Side-chain changes in an antibody Fv against an Rrf2 family protein

The target, an Rrf2 family protein from Slackia: MQISTRFTLAVHSLLYIVRFSGDCRVTSKRVAASTGANPVVIRRLFCQLKDAGIIMVEPGVGGASVVKNYDEVTLLDVFRAVESTESNLFAFHDSPNSDCPIGGAIHKILDGELEAAQRALENRLRQTTLQDLLGRLPS

The starting Fv: VH: QVQLVQSGAEVKKPGASVKVSCKASGYTFTSYPIHWVRQAPGQGLEWMGDIQPAFGLASYNEKFKGKATMTSDTSASTAYMELSSLRSDDTAVYYCARVRRGRSPMDYWGQGTTVTVSS VL: DIVMTQSPSTLSASVGDRVTITCKASQSIDKDLAWYQQKPGKAPKLLISWADTLQSGVPSRFSGSGSGTEFTLTISSLQPDDFATYFCQQPYNTPWTFGQGTKLEIK

Predicted structure:
Amino acid sequence: MQISTRFTLAVHSLLYIVRFSGDCRVTSKRVAASTGANPVVIRRLFCQLKDAGIIMVEPGVGGASVVKNYDEVTLLDVFRAVESTESNLFAFHDSPNSDCPIGGAIHKILDGELEAAQRALENRLRQTTLQDLLGRLPS
Amino acid sequence: QVQLVQSGAEVKKPGASVKVSCKASGYTFTSYPIHWVRQAPGQGLEWMGDIQPAFGLASYNEKFKGKATMTSDTSASTAYMELSSLRSDDTAVYYCARVRRGRSPMDYWGQGTTVTVSS
Amino acid sequence: DIVMTQSPSTLSASVGDRVTITCKASQSIDKDLAWYQQKPGKAPKLLISWADTLQSGVPSRFSGSGSGTEFTLTISSLQPDDFATYFCQQPYNTPWTFGQGTKLEIK
């Protein structure tokens, strides 16, 4: 499992797109300059956000815009869009020794706690929308 | 059909204020920024700023900060621009225009509102 | 601020003429350049965006070209309806700025 900078870059990118899409043509190059990230990374994030139906990119000219209502895009939606596989907070070590009382029990005693932690993360991310974050930006 | 209808002409004295309205129809108001442009008599066009109705974010040309206040009422599909402390050089036609995100600059314009400031 | 300079300021021409209006930006604006037509007492009308993309409903005798800092608007065969003032405009960075305008007059 890895929680990468892709999530925060995606959120940064979406806020930039909303904030500036009325002021200029928002390209991956402009967003890369704002985030400090490599343009290749931002272009990949644009593809993931487009595939998730959160943004569109104008054919031929390349300007990005958010196509969903801002109060309907949760941080969880963004998280799931840019993590290409099921993202867990914790990786479990492989092949604990089942002949050991601890190794034989470790999944039974720990899995529920890891699932609860994962659900807590997801529930928290579900509570915050793009609209909420936009409302916190300075005028 | 997309339409922007502005409030009528205003005659004001120096020091007064004026609030110009721009009522949108034929599209989803909150999906498009509204920009304001002025044109003094016999002069060119000057961009004043914009409002994003979805969350009430206004952006201003620095020249008009403190002079103009841009707001919107999403329930009425209406954008507003208020000009304060009017001077004779604020005499102009004021336009609102819709901007299509991602590509087009100002694709639909209001008919203009003439504001005249005289003693 | 990005300064947009149009030339000429006034252009006299006859119906049927080919006319060209130029617009220079003080820095590169890629192809983020729009052209507007304005008739007296009326709001501007968008003709061209992205330097060369014709707005729906605009006659094909209008065309645009250019990138970077130099742009042109061409009317291939002038019609009576085309006598108006033309403005270029950059939506590349705020503040958005317009050229000073080119008044196209009948000769």

The site centres on target residues V18 to R25. The heavy chain covers target V18, R19, S21 and G22 and reaches out to target E58, Y70 and L134, while the light chain meets target D23, R25, R30 and V61. Binder residues are marked heavy or light, and numbering runs sequentially along each chain instead of following an antibody scheme.

All structures and binding outcomes here are computed predictions, not measurements. Each mutant is compared with the template, the best design so far, and its changes are kept only if it becomes the new template.

1. Light N93P replaces a CDR-L3 asparagine that hydrogen-bonds to target R30. Predicted binding after the change is sharply reduced. The mutant cannot be placed reliably on the target, so its contacts are unknown. Proline restricts the backbone and lacks an amide hydrogen, so a distorted loop may matter more than the missing side-chain bond.

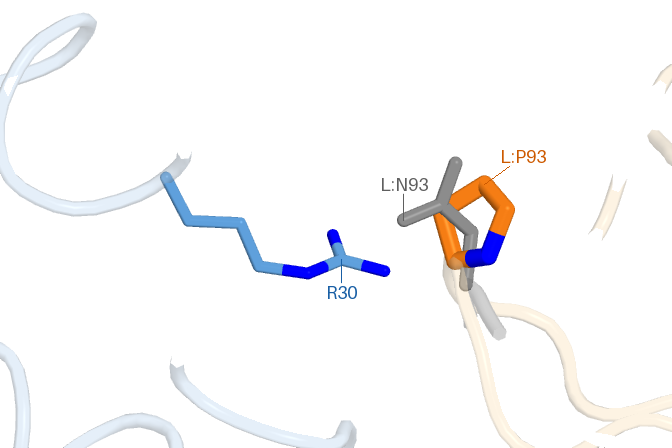
Light N93P overlaid on the template's pose near target R30, with the old side chain gray, the new one orange and the target blue. These views use one predicted model apiece and draw its polar contacts as dashes; the text follows the consensus of the predictions, so the two can differ.

2. Heavy S59R + V99M changes a serine that hydrogen-bonds to target R19 and a valine that only grazes target G22. The models suggest that this mutant binds far less strongly than the template. No dependable complex emerges. Arginine could repel target R19, or methionine could crowd target G22, but the two effects cannot be separated.

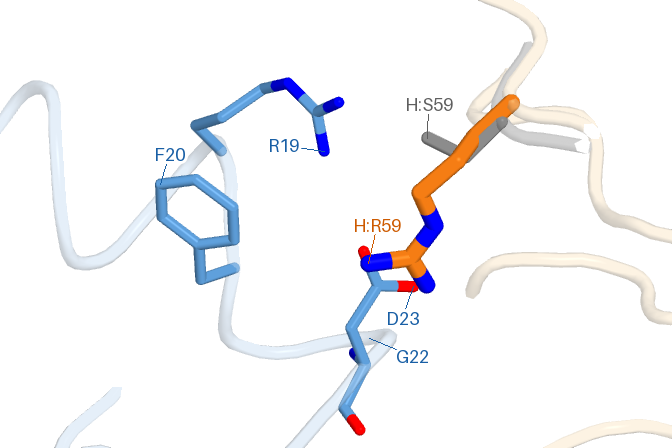
Heavy S59R overlaid on the template's pose, with target R19, F20, G22 and D23.

3. Heavy S104I replaces a CDR-H3 serine that has no consistent contact with the target. Compared with the template, the mutant shows a gain in predicted affinity, and it becomes the new template. Isoleucine rests against target C24, and this added nonpolar contact probably helps. The loop also readjusts: the heavy R103 backbone bonds to target E58, while heavy R100 loses its salt bridge there and heavy R101 loses contacts with target S21 and Y70.

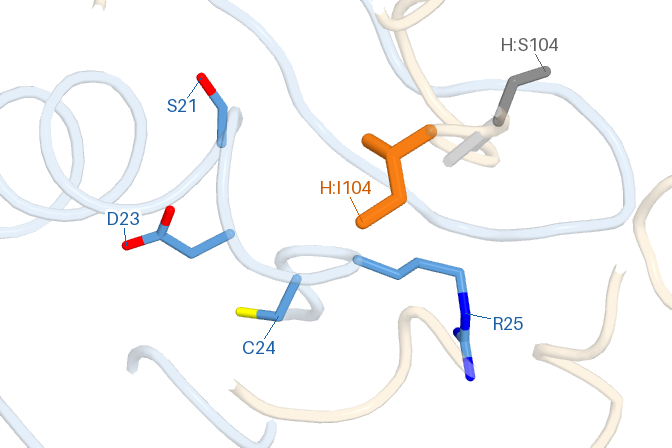
Heavy S104I, with target S21, D23, C24 and R25.

4. Heavy R103L changes an arginine that lies against target E58 and V61, holding the glutamate through a salt bridge and a backbone hydrogen bond. All told, the mutant is predicted to bind about as well as the template. Leucine keeps the packing and loses both polar links. Heavy R100 regains its bridge to target E58, which may compensate.

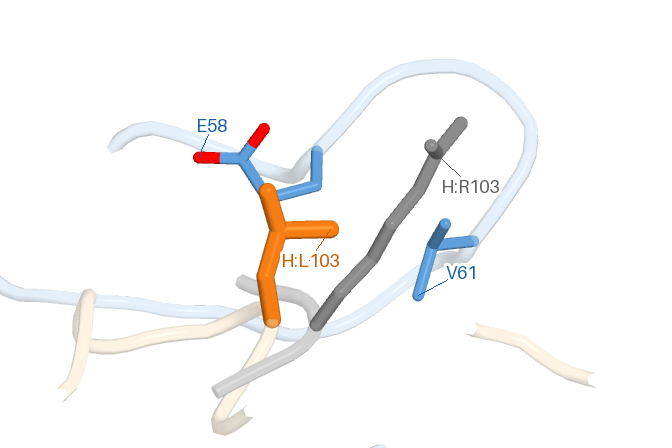
Heavy R103L, with target E58 and V61.

5. Light W96Y replaces a tryptophan that sits against target D23 and hydrogen-bonds to its backbone. The change appears to impair modelled binding severely. The complex is too uncertain to show new contacts. Tyrosine is also aromatic, but its smaller ring and differently placed donor probably cannot reproduce the indole's fit.

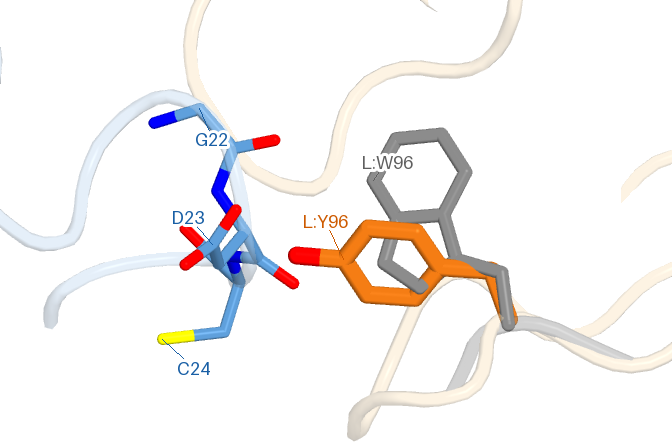
Light W96Y overlaid on the template's pose, with target G22, D23 and C24.

6. Light T94K changes another CDR-L3 residue in contact with target D23. Computed binding after this change is greatly reduced. No trustworthy binding arrangement is found. A lysine beside an aspartate looks attractive on charge alone, but the long side chain may not fit where compact threonine does.

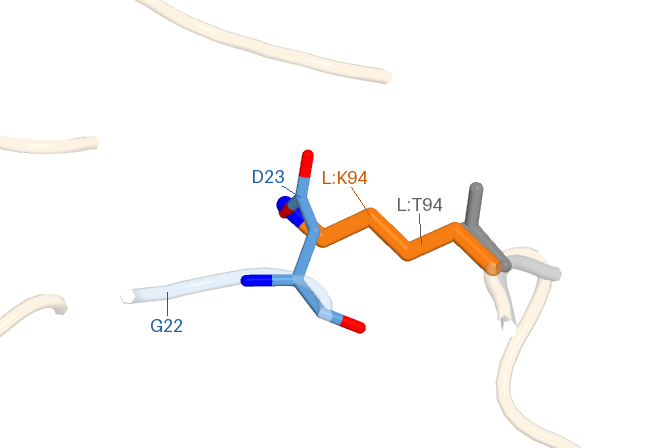
Light T94K overlaid on the template's pose, with target G22 and D23.

7. Heavy F55E + light P91L replaces a phenylalanine lying on target V18, Y70 and L134, and a proline that brushes target D23, C24 and R25. It seems from the prediction that the mutant binds about as strongly as the template. Glutamate loses target L134 but keeps the other two contacts and hydrogen-bonds to target Y70, while leucine stays marginal. Among other shifts, heavy R100 and R101 regain polar links to target E58 and Y70, so gains and losses may cancel.

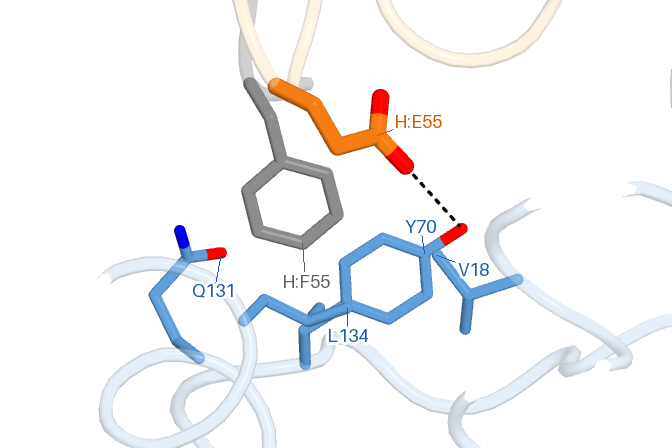
Heavy F55E, with target V18, Y70, Q131 and L134.

8. Heavy H35T + light W96K changes two residues that hydrogen-bond to the target backbone, at G22 and D23 respectively. Relative to the template, the mutant shows a loss of predicted affinity. Threonine makes no lasting contact, and lysine bonds to the backbone of target G22 instead of D23. A few new polar contacts elsewhere apparently fail to replace the two rings, though neither change can be blamed alone.

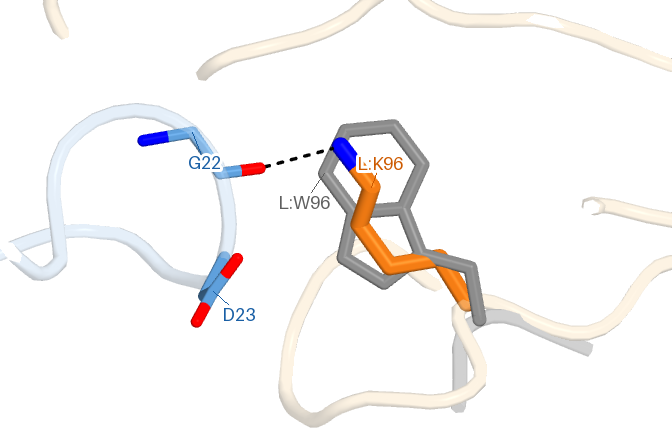
Light W96K, with target G22 and D23.

9. Heavy F55W enlarges the ring that covers target V18, Y70 and L134. Overall, the mutant is expected to bind much as the template does. Tryptophan keeps target V18 and L134, gives up Y70 and reaches R19 and L137. This patch seems to accommodate extra bulk without rewarding it.

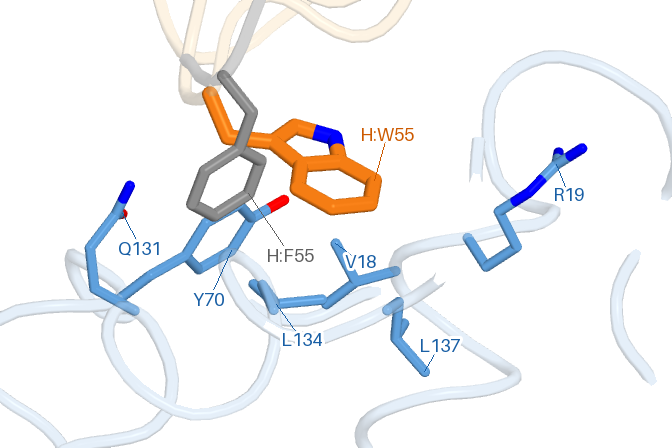
Heavy F55W, with target V18, R19, Y70, L134 and L137.

10. Heavy Q52Y replaces a CDR-H2 glutamine that hydrogen-bonds to the backbone of target V18 and R19. The change appears to weaken predicted binding drastically. The models give no clear placement of the Fv. A rigid ring probably cannot fit where the slender amide approaches the target helix.

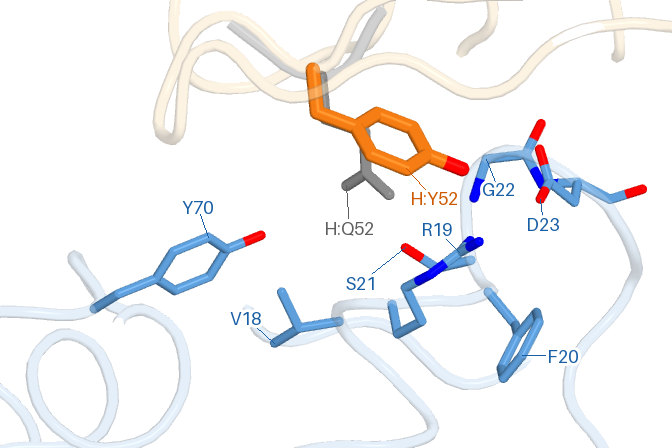
Heavy Q52Y overlaid on the template's pose, with target V18 to D23 and Y70.

11. Heavy D50Q neutralises an aspartate that sits near another negative charge, target D23. Binding after the change is predicted to be reduced. Glutamine hydrogen-bonds to target D23, so the local contacts do not explain the result. More distant losses may contribute: light D30 loses its salt bridge to target R25, and heavy R103 loses its backbone bond to target E58 and its contact with target V61.

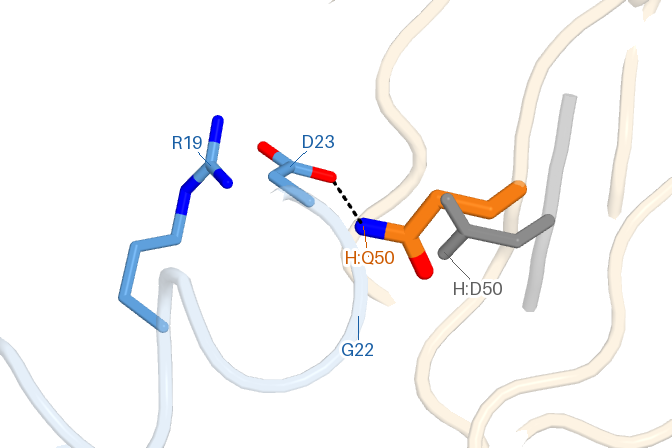
Heavy D50Q, with target R19, G22 and D23.

12. Heavy P33F changes a CDR-H1 proline resting on target G22. In the models, this mutant seems to bind more strongly than the template, and the change is carried forward. Phenylalanine covers both target S21 and G22, and a flat ring plausibly suits the backbone that glycine leaves exposed. Nearby, heavy Q52 trades its bond to target R19 for one to Y70, and heavy R100 and R101 re-engage target E58 and Y70.

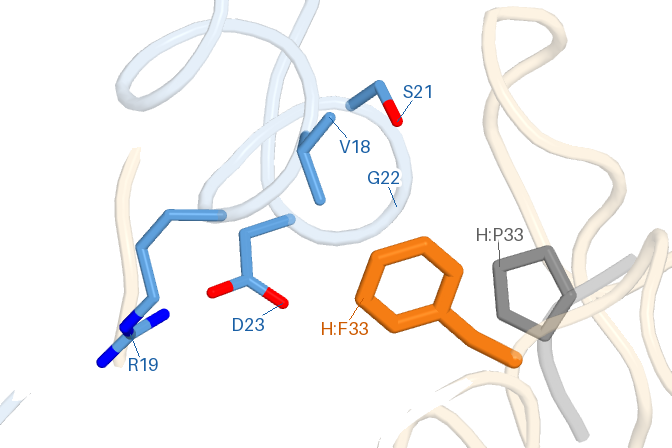
Heavy P33F, with target V18, R19, S21, G22 and D23.

13. Light N93T puts threonine in place of the asparagine bonded to target R30. Against the template, the mutant shows essentially no change in computed affinity. Threonine has no persistent target contact, so that bond looks dispensable. This supports reading the earlier proline result as a backbone effect.

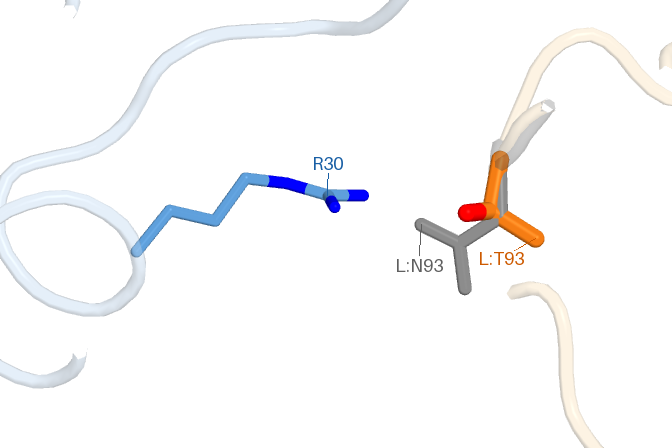
Light N93T, with target R30.

14. Heavy R101A + G102R changes an arginine that touches and hydrogen-bonds to target Y70, and a glycine bonded backbone to backbone with target S21. All told, the mutant is predicted to bind far more weakly. There is no reliable structure to inspect. Alanine cannot match the arginine's reach, and a large side chain at the glycine may block close approach; either or both could be responsible.

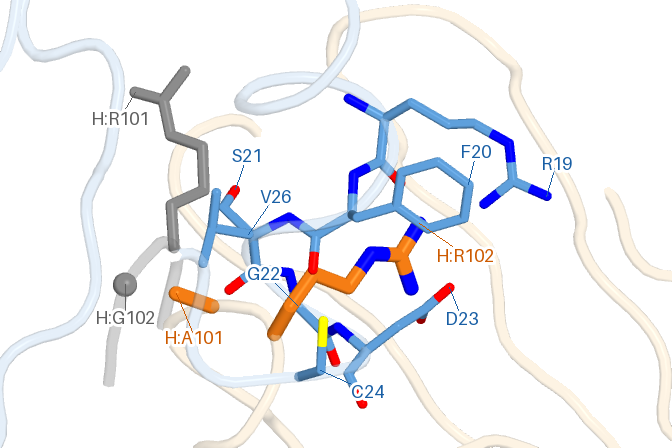
Heavy R101A + G102R overlaid on the template's pose, with target R19 to C24 and V26.

15. Heavy F55I + L57V changes the phenylalanine on target V18, Y70 and L134 and the leucine on target R19. The pair appears to improve predicted binding, and both changes enter the template. The smaller residues keep the same partners, and the heavy A54 backbone gains a hydrogen bond to target Q131. Compact, beta-branched side chains may let CDR-H2 settle better, although the credit cannot be divided between them.

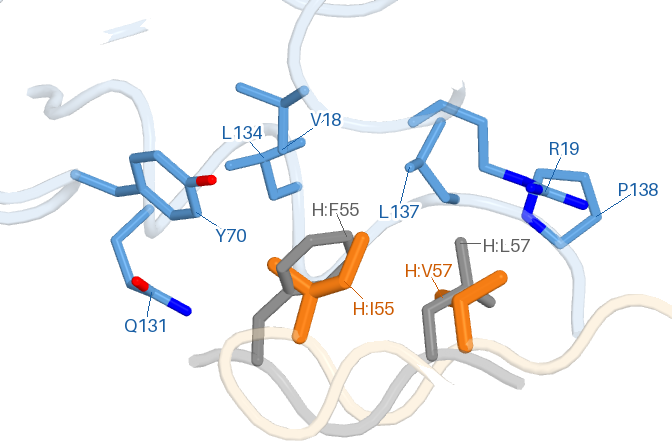
Heavy F55I + L57V, with target V18, R19, Y70, Q131 and L134.

16. Heavy I104V trims one carbon from the isoleucine that now touches target G22 and C24. Modelled binding after the change is about the same, so isoleucine stays. Valine keeps both contacts, which suggests that a small branched hydrophobe is enough here.

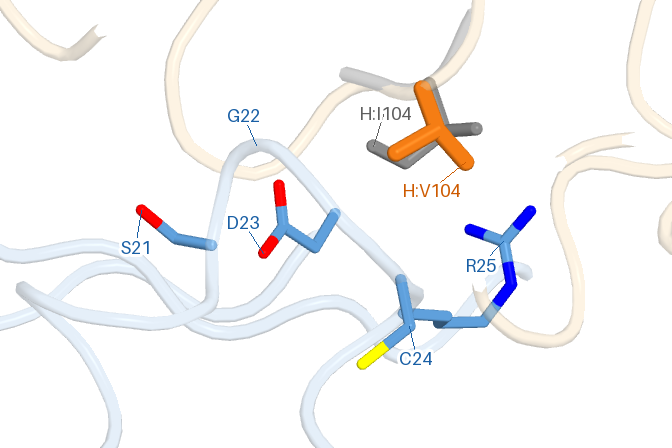
Heavy I104V, with target S21 to R25.

The best design overall carries heavy P33F + F55I + L57V + S104I with the starting light chain. Its interface is modelled with confidence, and it is predicted to bind far better than the starting Fv.

Its sequence: VH: QVQLVQSGAEVKKPGASVKVSCKASGYTFTSYFIHWVRQAPGQGLEWMGDIQPAIGVASYNEKFKGKATMTSDTSASTAYMELSSLRSDDTAVYYCARVRRGRIPMDYWGQGTTVTVSS VL: DIVMTQSPSTLSASVGDRVTITCKASQSIDKDLAWYQQKPGKAPKLLISWADTLQSGVPSRFSGSGSGTEFTLTISSLQPDDFATYFCQQPYNTPWTFGQGTKLEIK

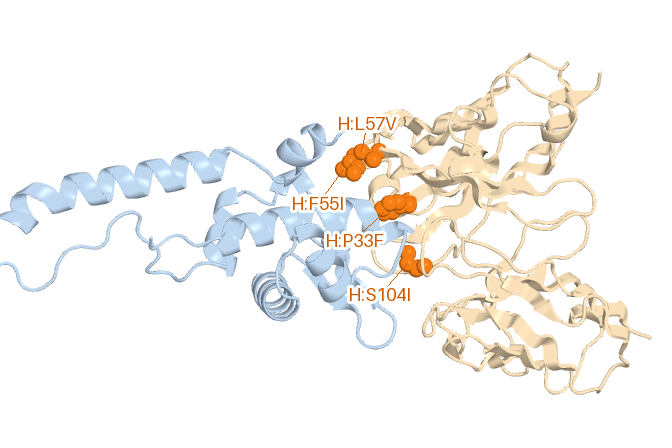
The whole final complex, with the target pale blue, the binder pale orange and the side chains that differ from the start as orange spheres.

What this target wants, according to the predictions, is close packing and backbone hydrogen bonds along its V18 to C24 stretch. They favour an aromatic ring at heavy 33 over target S21 and G22, and isoleucine or valine at heavy 104 against target G22 and C24. Isoleucine at heavy 55 and valine at heavy 57 are favoured as a pair, although heavy 55 tolerates quite varied side chains.

The predictions also favour keeping the residues that bond to the target backbone: heavy H35, Q52 and G102, and light W96. The evidence is most direct for heavy Q52 and light W96, each of which is tested alone. Around this core, heavy R100 and light D32 supply salt bridges to target E58 and R25, and aspartate is preferred to glutamine at heavy 50 despite the neighbouring negative charge. Heavy 103 accepts leucine, and light 93 accepts threonine.

The single changes most strongly disfavoured are proline at light 93, lysine at light 94, and tyrosine at light 96 or heavy 52. The predictions also argue against heavy S59R + V99M, heavy R101A + G102R and, less severely, heavy H35T + light W96K, each judged only as a pair.